Client: My target is a DUF3775 domain-containing protein from Rhodobacterales: MLAISSDKIAEVIILARELDRAENELDGFVNQLTGEEQIALVAVFWIGRGSFDASELAEAQQTAAREATTPTASYLKGSPHLADHLESGMEALGLNPTDAEEDLL

The starting binder is this nanobody: EVQLQESGGGLVQAGGSLRLSCAASGSIFSGNAVGWYRQAPGKQREVVAVISSGGSTKYVDSVKGRFTISRDNAKNTVYLQMNSLKPEDTAVYYCNVRYLSFDQPDEWGKGTLVTVSS

Here is the predicted structure of the unmutated complex.
Amino acid sequence: MLAISSDKIAEVIILARELDRAENELDGFVNQLTGEEQIALVAVFWIGRGSFDASELAEAQQTAAREATTPTASYLKGSPHLADHLESGMEALGLNPTDAEEDLL
Amino acid sequence: EVQLQESGGGLVQAGGSLRLSCAASGSIFSGNAVGWYRQAPGKQREVVAVISSGGSTKYVDSVKGRFTISRDNAKNTVYLQMNSLKPEDTAVYYCNVRYLSFDQPDEWGKGTLVTVSS
Repeated sequence: MLAISSDKIAEVIILARELDRAENELDGFVNQLTGEEQIALVAVFWIGRGSFDASELAEAQQTAAREATTPTASYLKGSPHLADHLESGMEALGLNPTDAEEDLL
Repeated sequence: EVQLQESGGGLVQAGGSLRLSCAASGSIFSGNAVGWYRQAPGKQREVVAVISSGGSTKYVDSVKGRFTISRDNAKNTVYLQMNSLKPEDTAVYYCNVRYLSFDQPDEWGKGTLVTVSS
């Protein structure tokens, strides 16, 4: 079960694509997330880059909780292709950031 | 210190096969994702294949059905079986370990040259 909403992952994607001008906004947004949300965000990133399969989401989250030795915002900002990997991870998990109409159901 | 060493490259005619190996000096493949990348002269390094920590595989479209990545954790070795080789597969092939640690950078091998002649 994923603790972070698709809307919040999408916000990180948007900020990451504008990192040259939105670094402080990305830091602030990620730092406001709960610990469980930050763990979930890293797990989505890892799934998107191929480190875990989508069926291994629970294992990815457990690993992220153990390995969180630096701030999550700092880790993600230093990670290549962050936005693309978050999108791929969302798709692998069956999430769709453009499905605003699902909120009406 | 852990080092990655690729082997198995060489000159092969189009349509031929090669098997690349990536051997580690330590036990680093269990629990980590491993990828094969390639870099042709004048081009950016590109991903070829990835095997996840759980064993799932992904390939770039241009090699699907021709290349197979596999891992033998007991031997600390990852393989890339390359079949039906084409001249456009000519490149230096690198293996890469993607650590899950927030503060440890990925490990790269030194590369092995694959040349596919027409």

Where does it sit?

Consultant: Mainly on the target's Gly50 to Asp53 loop and the neighbouring helices. CDR1 and CDR2 meet the loop, while CDR3 hydrogen-bonds to target Arg49 and covers a patch including Trp46 and Tyr75. Numbering is sequential along each chain, with no antibody scheme. All structures and effects on binding here are computed, not measured.

Client: Would Gly54 to Arg, in CDR2, bind better or worse than the start?

Consultant: Better, by prediction. Glycine only grazes target Glu56, whereas arginine lies against it and forms salt bridges with Glu56 and Glu59. Elsewhere, binder Lys58 gains a hydrogen bond and Ser53 loses one. Complementing the acidic patch probably explains the gain. This mutant becomes the working design.

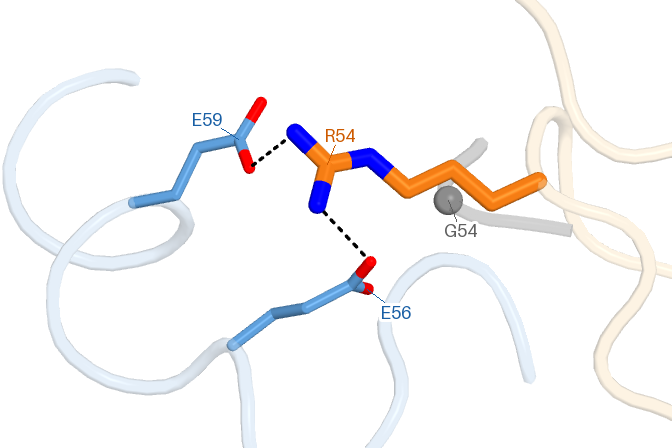
Gly54 to Arg beside target Glu56 and Glu59, with the old side chain gray, the new one orange and target residues blue. Dashes in these pictures mark polar contacts in a single prediction; a bond that most other predictions lack is treated as absent in the text.

Client: Does Phe102 to Trp, in CDR3, outperform the working design?

Consultant: No, predicted performance is on par, so Phe stays. It nestles among target Val42, Trp46, Glu67, Ala68 and Tyr75. The larger ring trades Trp46 for Thr70 and Thr72, apparently an even exchange.

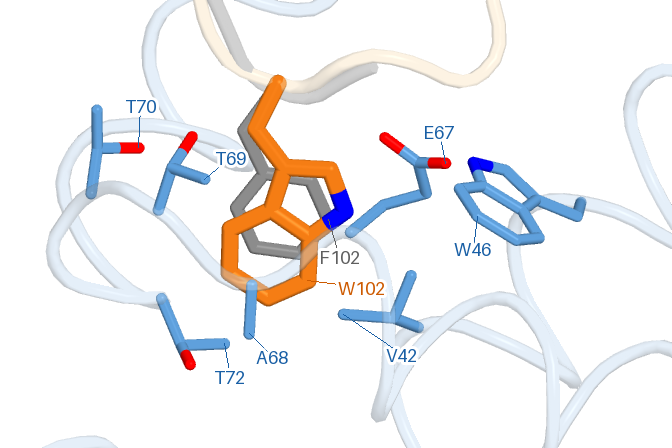
Phe102 to Trp among target Val42, Trp46, Glu67, Ala68, Thr70 and Thr72.

Client: Is the Asp103 to Ser mutant, also in CDR3, a better binder?

Consultant: No, they are modelled as level, and Asp remains. Serine gives up the hydrogen bond to target Thr69 and merely brushes Thr69 and Thr70, suggesting that bond contributes little.

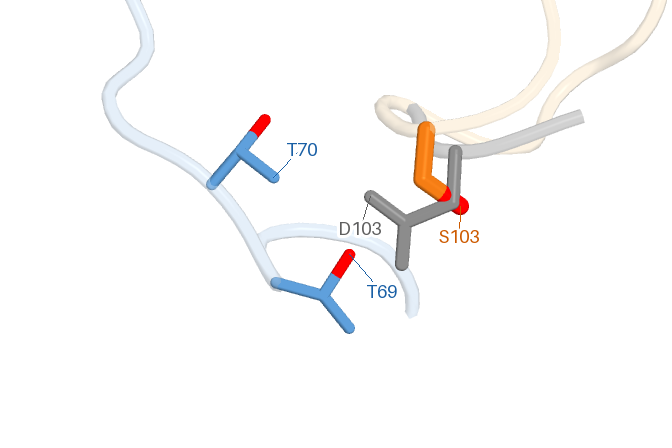
Asp103 to Ser near target Thr69 and Thr70.

Client: Does Lys58 to Arg, in CDR2, weaken binding?

Consultant: Not weaker in the prediction, just equivalent. Either side chain hydrogen-bonds to the backbone of target Ile47, and arginine also rests on Gly48. Binder Tyr37 and Trp108 pick up target His85 and Pro80 respectively, yet the extra contacts bring no clear benefit. Lys stays.

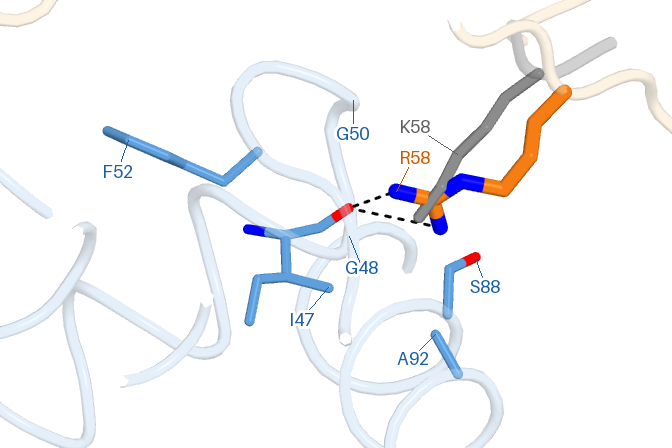
Lys58 to Arg near target Ile47 and Gly48.

Client: I'm considering ordering Leu100 to Asn, in CDR3. Better or worse?

Consultant: Neither; expected binding is about the same, so Leu is kept. Asparagine still lies against target Trp46 and Phe52, losing Thr63 but hydrogen-bonding to Arg49. The polar bond may offset the lost packing.

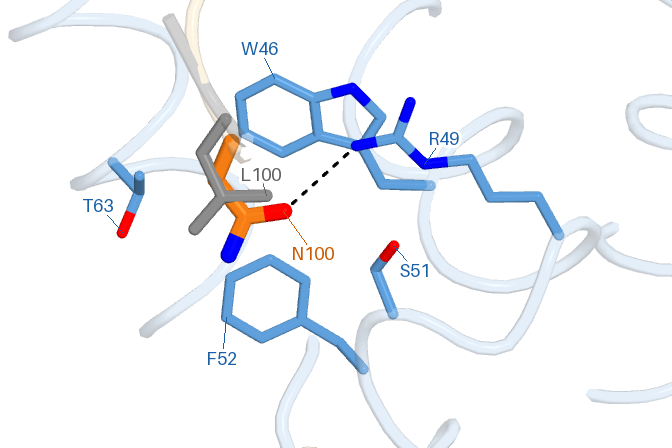
Leu100 to Asn among target Trp46, Arg49, Phe52 and Thr63.

Client: Would Phe102 to Pro bind better or worse than the working design?

Consultant: Far worse, as computed, and it is dropped. The mutant cannot be placed reliably, so its contacts are unknown. Proline presumably cannot fill the space between target Val42, Trp46 and Tyr75, and it may also distort CDR3.

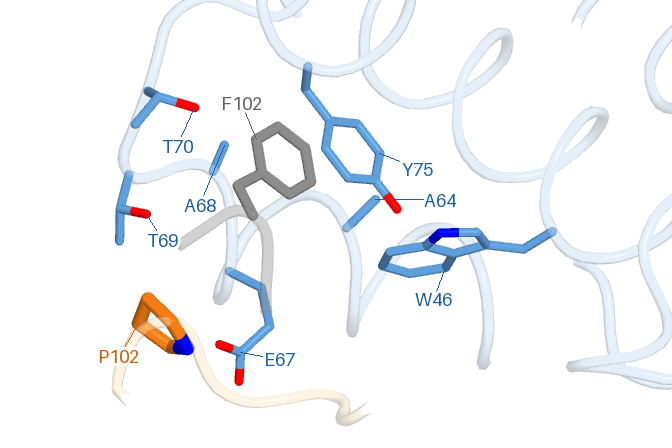
Phe102 to Pro, overlaid on the earlier design's pose, near target Trp46, Glu67, Ala68 and Tyr75.

Client: Is it correct that Phe102 to His outperforms the working design?

Consultant: No, it is predicted to underperform, so Phe stays. Its position on the target is too uncertain to read contacts from. Histidine is aromatic but smaller and more polar; with Trp tolerated and Pro not, I infer that this patch prefers a large hydrophobic ring.

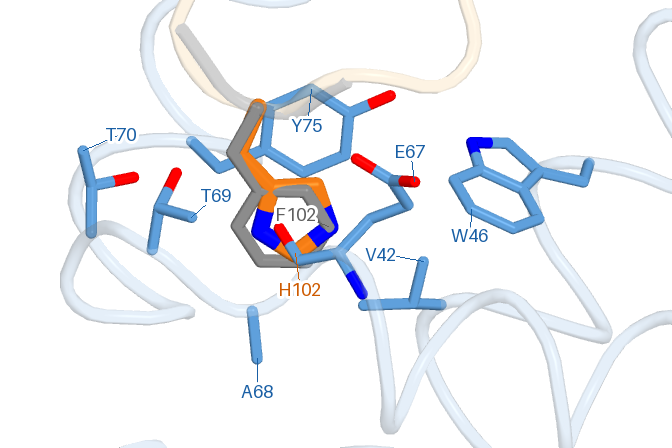
Phe102 to His near target Val42, Trp46, Glu67, Ala68 and Tyr75.

Client: Is Ser56 to Thr, in CDR2, a better binder?

Consultant: No, the predictions are on par. Both residues only skim target Asp53, so the added methyl seems to find nothing to bury against. Ser remains.

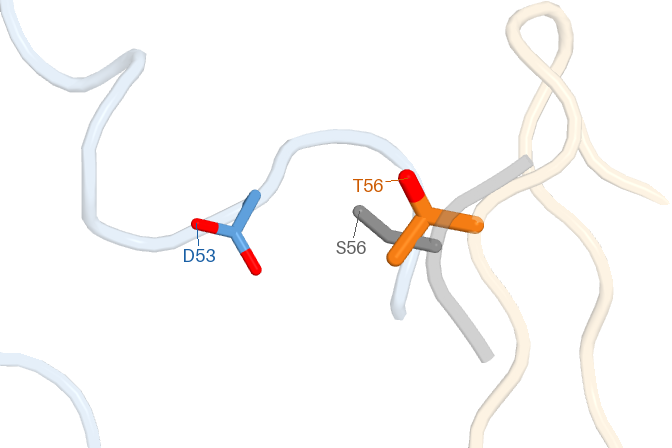
Ser56 to Thr beside target Asp53.

Client: Does Arg54 to Tyr make a weaker binder?

Consultant: Yes, weaker by prediction, so Arg is retained. No dependable arrangement emerges for this mutant, but neutral tyrosine cannot form the salt bridges to target Glu56 and Glu59, a likely cause.

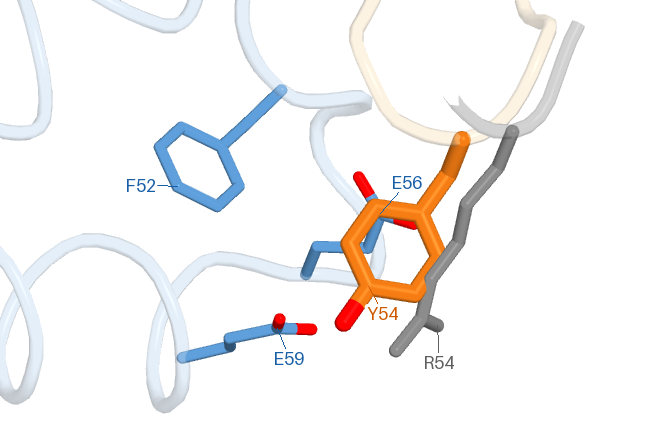
Arg54 to Tyr, overlaid on the earlier design's pose, near target Phe52, Glu56 and Glu59.

Client: If I order Asp103 to Asn, should I expect better or worse binding?

Consultant: Neither; it is computed to be about the same, and Asp stays. The amide preserves the hydrogen bond to target Thr69. As with serine, the negative charge appears dispensable here.

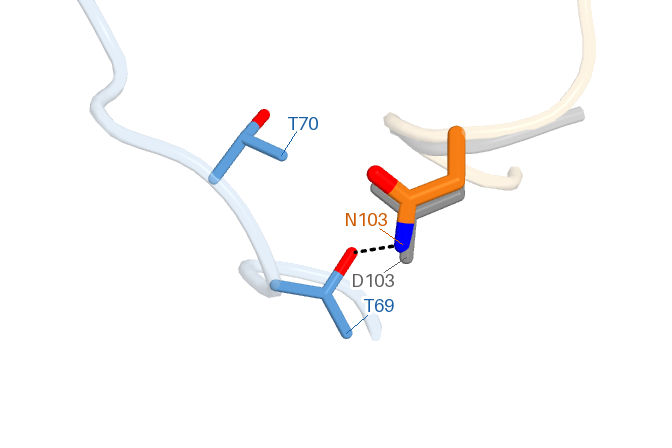
Asp103 to Asn near target Thr69 and Thr70.

Client: Would Arg98 to Gly, in CDR3, bind better or worse?

Consultant: Far better, in the prediction. Binder Arg98 presses against target Arg49 and hydrogen-bonds to its backbone, putting like charges together. Glycine bonds to Arg49 through its own backbone instead. In the framework, Tyr37 gains a hydrogen bond to target His85, and Arg45 bonds to and rests against target His81. Removing bulk and repulsion plausibly lets the nanobody settle more fully. The working design now carries Arg54 and Gly98.

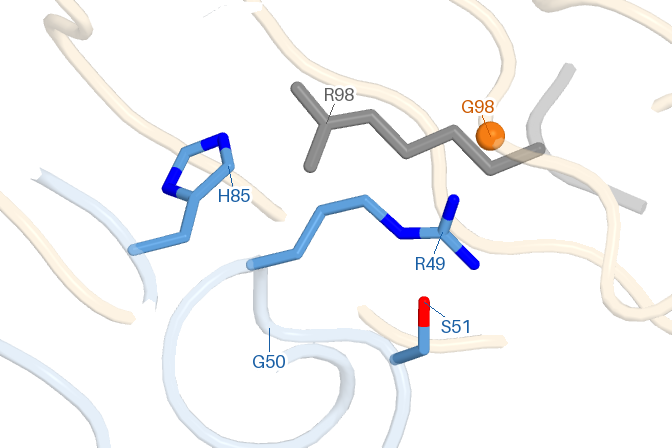
Arg98 to Gly near target Arg49, Gly50, Ser51 and His85.

Client: Does Val50 to Ile, in CDR2, outperform that design?

Consultant: No, it underperforms in the model and is set aside. Valine sits against target Gly50, while isoleucine only grazes Arg49, Gly50 and His85. Neighbours find new packing, but binder Arg54 loses its bridge to Glu59, and Lys58 its bond to the target's Gly48 backbone. The extra carbon may disturb a close fit.

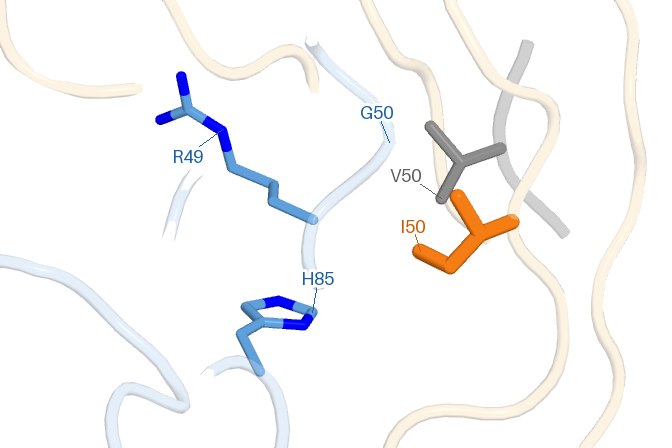
Val50 to Ile near target Arg49, Gly50 and His85.

Client: Is the Gly98 to Asp mutant a better binder?

Consultant: No, it is predicted to be far poorer, so Gly stays. Aspartate replaces the backbone bond with packing and a salt bridge to target Arg49. However, binder Asp106 loses its own bridge to that arginine, and the framework hydrogen bonds to target His81 and His85 disappear. Since both charges fare much worse than glycine, space probably matters more than charge here.

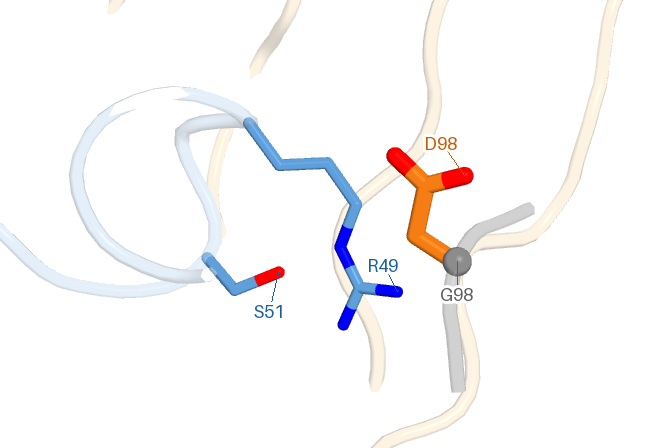
Gly98 to Asp beside target Arg49 and Ser51.

Client: Does Ser52 to Asn, in CDR2, weaken binding?

Consultant: No, modelled binding is equivalent. Serine lightly touches target Gly50 and Ser51; asparagine sits more firmly on Ser51, and binder Ser56 gains a hydrogen bond to target Asp53. Such polar contacts may only repay the cost of displacing water. Ser is kept.

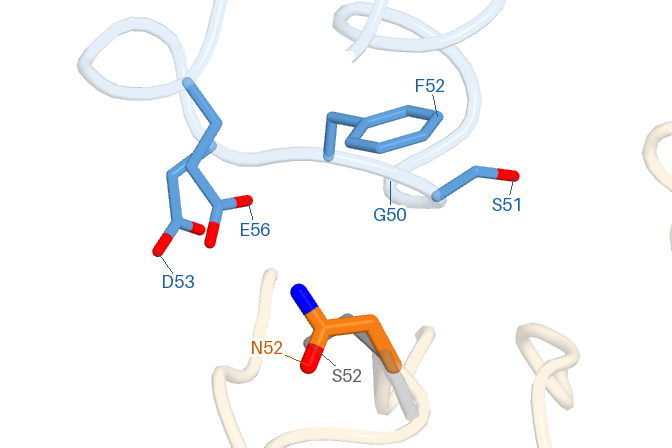
Ser52 to Asn near target Gly50, Ser51 and Asp53.

Client: Before I order Ser101 to Asn, in CDR3, is it better or worse?

Consultant: Neither, by prediction, so Ser remains. Both make glancing contact with target Glu67 and Tyr75, and asparagine also brushes Thr69. Neither side chain seems to contribute much.

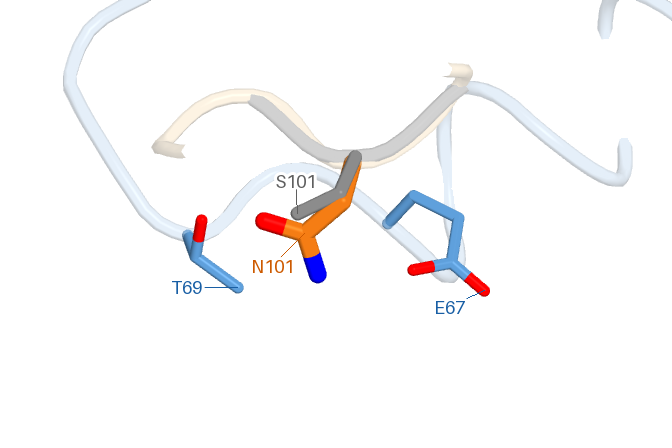
Ser101 to Asn near target Glu67 and Thr69.

Client: Would Asp106 to Leu, in CDR3, bind better or worse?

Consultant: Predicted binding is far worse, and Asp stays. Leucine keeps the packing against target Pro80 but forfeits the salt bridge to Arg49, and binder Tyr37 loses its bond to His85. New contacts from binder Val47 and Tyr99 do not compensate, suggesting that target Arg49 needs its acidic partner.

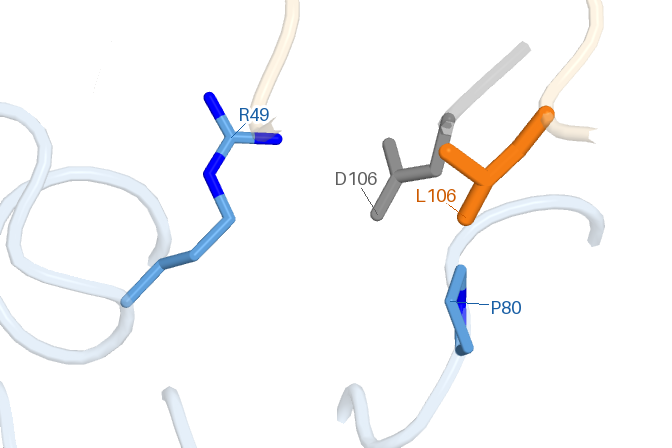
Asp106 to Leu beside target Arg49 and Pro80.

Client: With Gly98 in place, does Arg54 to Tyr outperform the working design?

Consultant: No, it is again computed to underperform, so Arg remains. Tyrosine lies against target Glu56 and hydrogen-bonds to it, but the salt bridges are gone. Binder Val50, Lys58 and Gly98 also lose contacts along target Gly48 to Gly50. A neutral hydrogen bond seems a poor substitute for charge pairing.

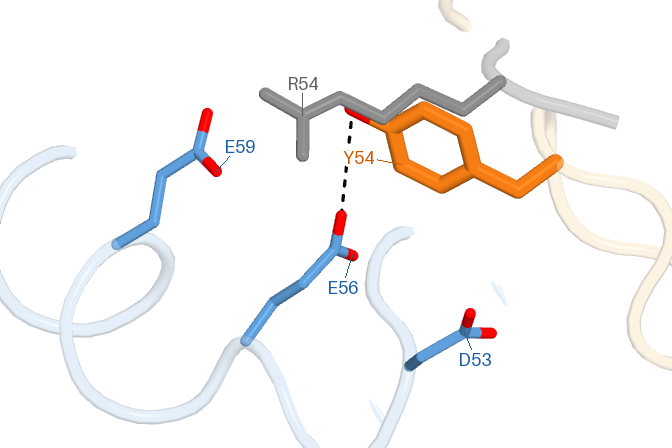
Arg54 to Tyr near target Asp53, Glu56 and Glu59.

Client: Is Val50 to Asp a better binder?

Consultant: No, a far poorer one by prediction, so Val is retained. Snug packing on target Gly50 gives way to faint contacts with Gly48, Arg49, Gly50 and His85. Binder Arg54 loses target Glu59, and Gly98 its backbone bond to Arg49. Together with isoleucine, this suggests a tight spot suited to neither extra bulk nor charge.

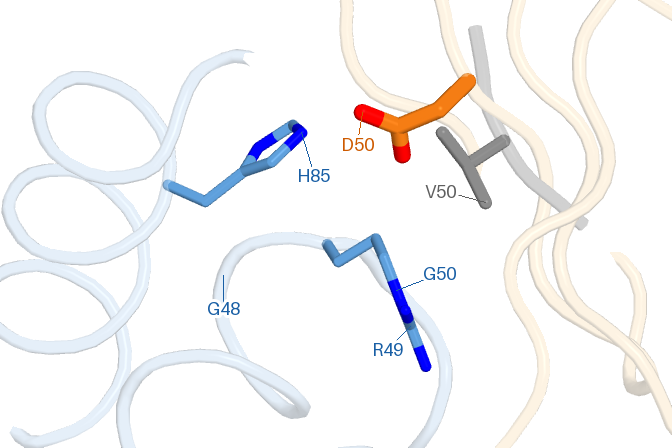
Val50 to Asp near target Gly48, Arg49, Gly50 and His85.

Client: Which design comes out best overall?

Consultant: The one carrying the mutations Gly54 to Arg and Arg98 to Gly. It is predicted to bind far better than the start, with a confidently modelled interface: EVQLQESGGGLVQAGGSLRLSCAASGSIFSGNAVGWYRQAPGKQREVVAVISSRGSTKYVDSVKGRFTISRDNAKNTVYLQMNSLKPEDTAVYYCNVGYLSFDQPDEWGKGTLVTVSS

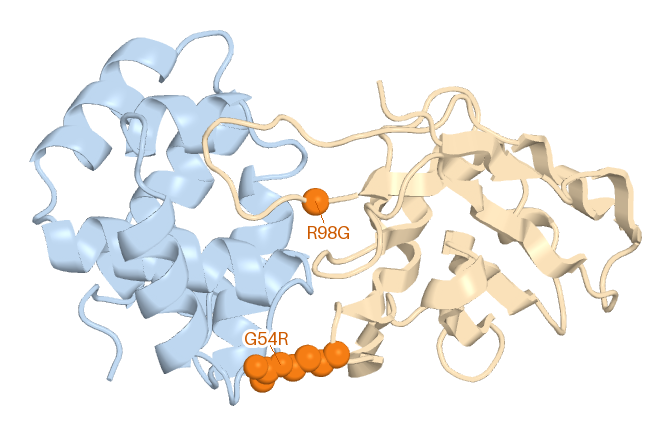
The final complex, with the target pale blue, the binder pale orange, and the Gly54 to Arg and Arg98 to Gly mutations as orange spheres.

Client: What does this target want from a binder?

Consultant: The predictions favor a positive Arg54 facing target Glu56 and Glu59, an acidic Asp106 paired with target Arg49, and glycine at 98, apparently leaving room for that pairing and for framework Tyr37 and Arg45 to reach target His85 and His81. They also favor compact, nonpolar Val50 against target Gly50, and a large hydrophobic ring, Phe or Trp, at 102.

Binder positions 52, 56, 58, 100, 101 and 103 tolerate the mutations discussed without predicted gain. The predictions argue against Tyr at 54, Ile or Asp at 50, Pro or His at 102, Leu at 106, and Arg or Asp at 98, even where a salt bridge is on offer.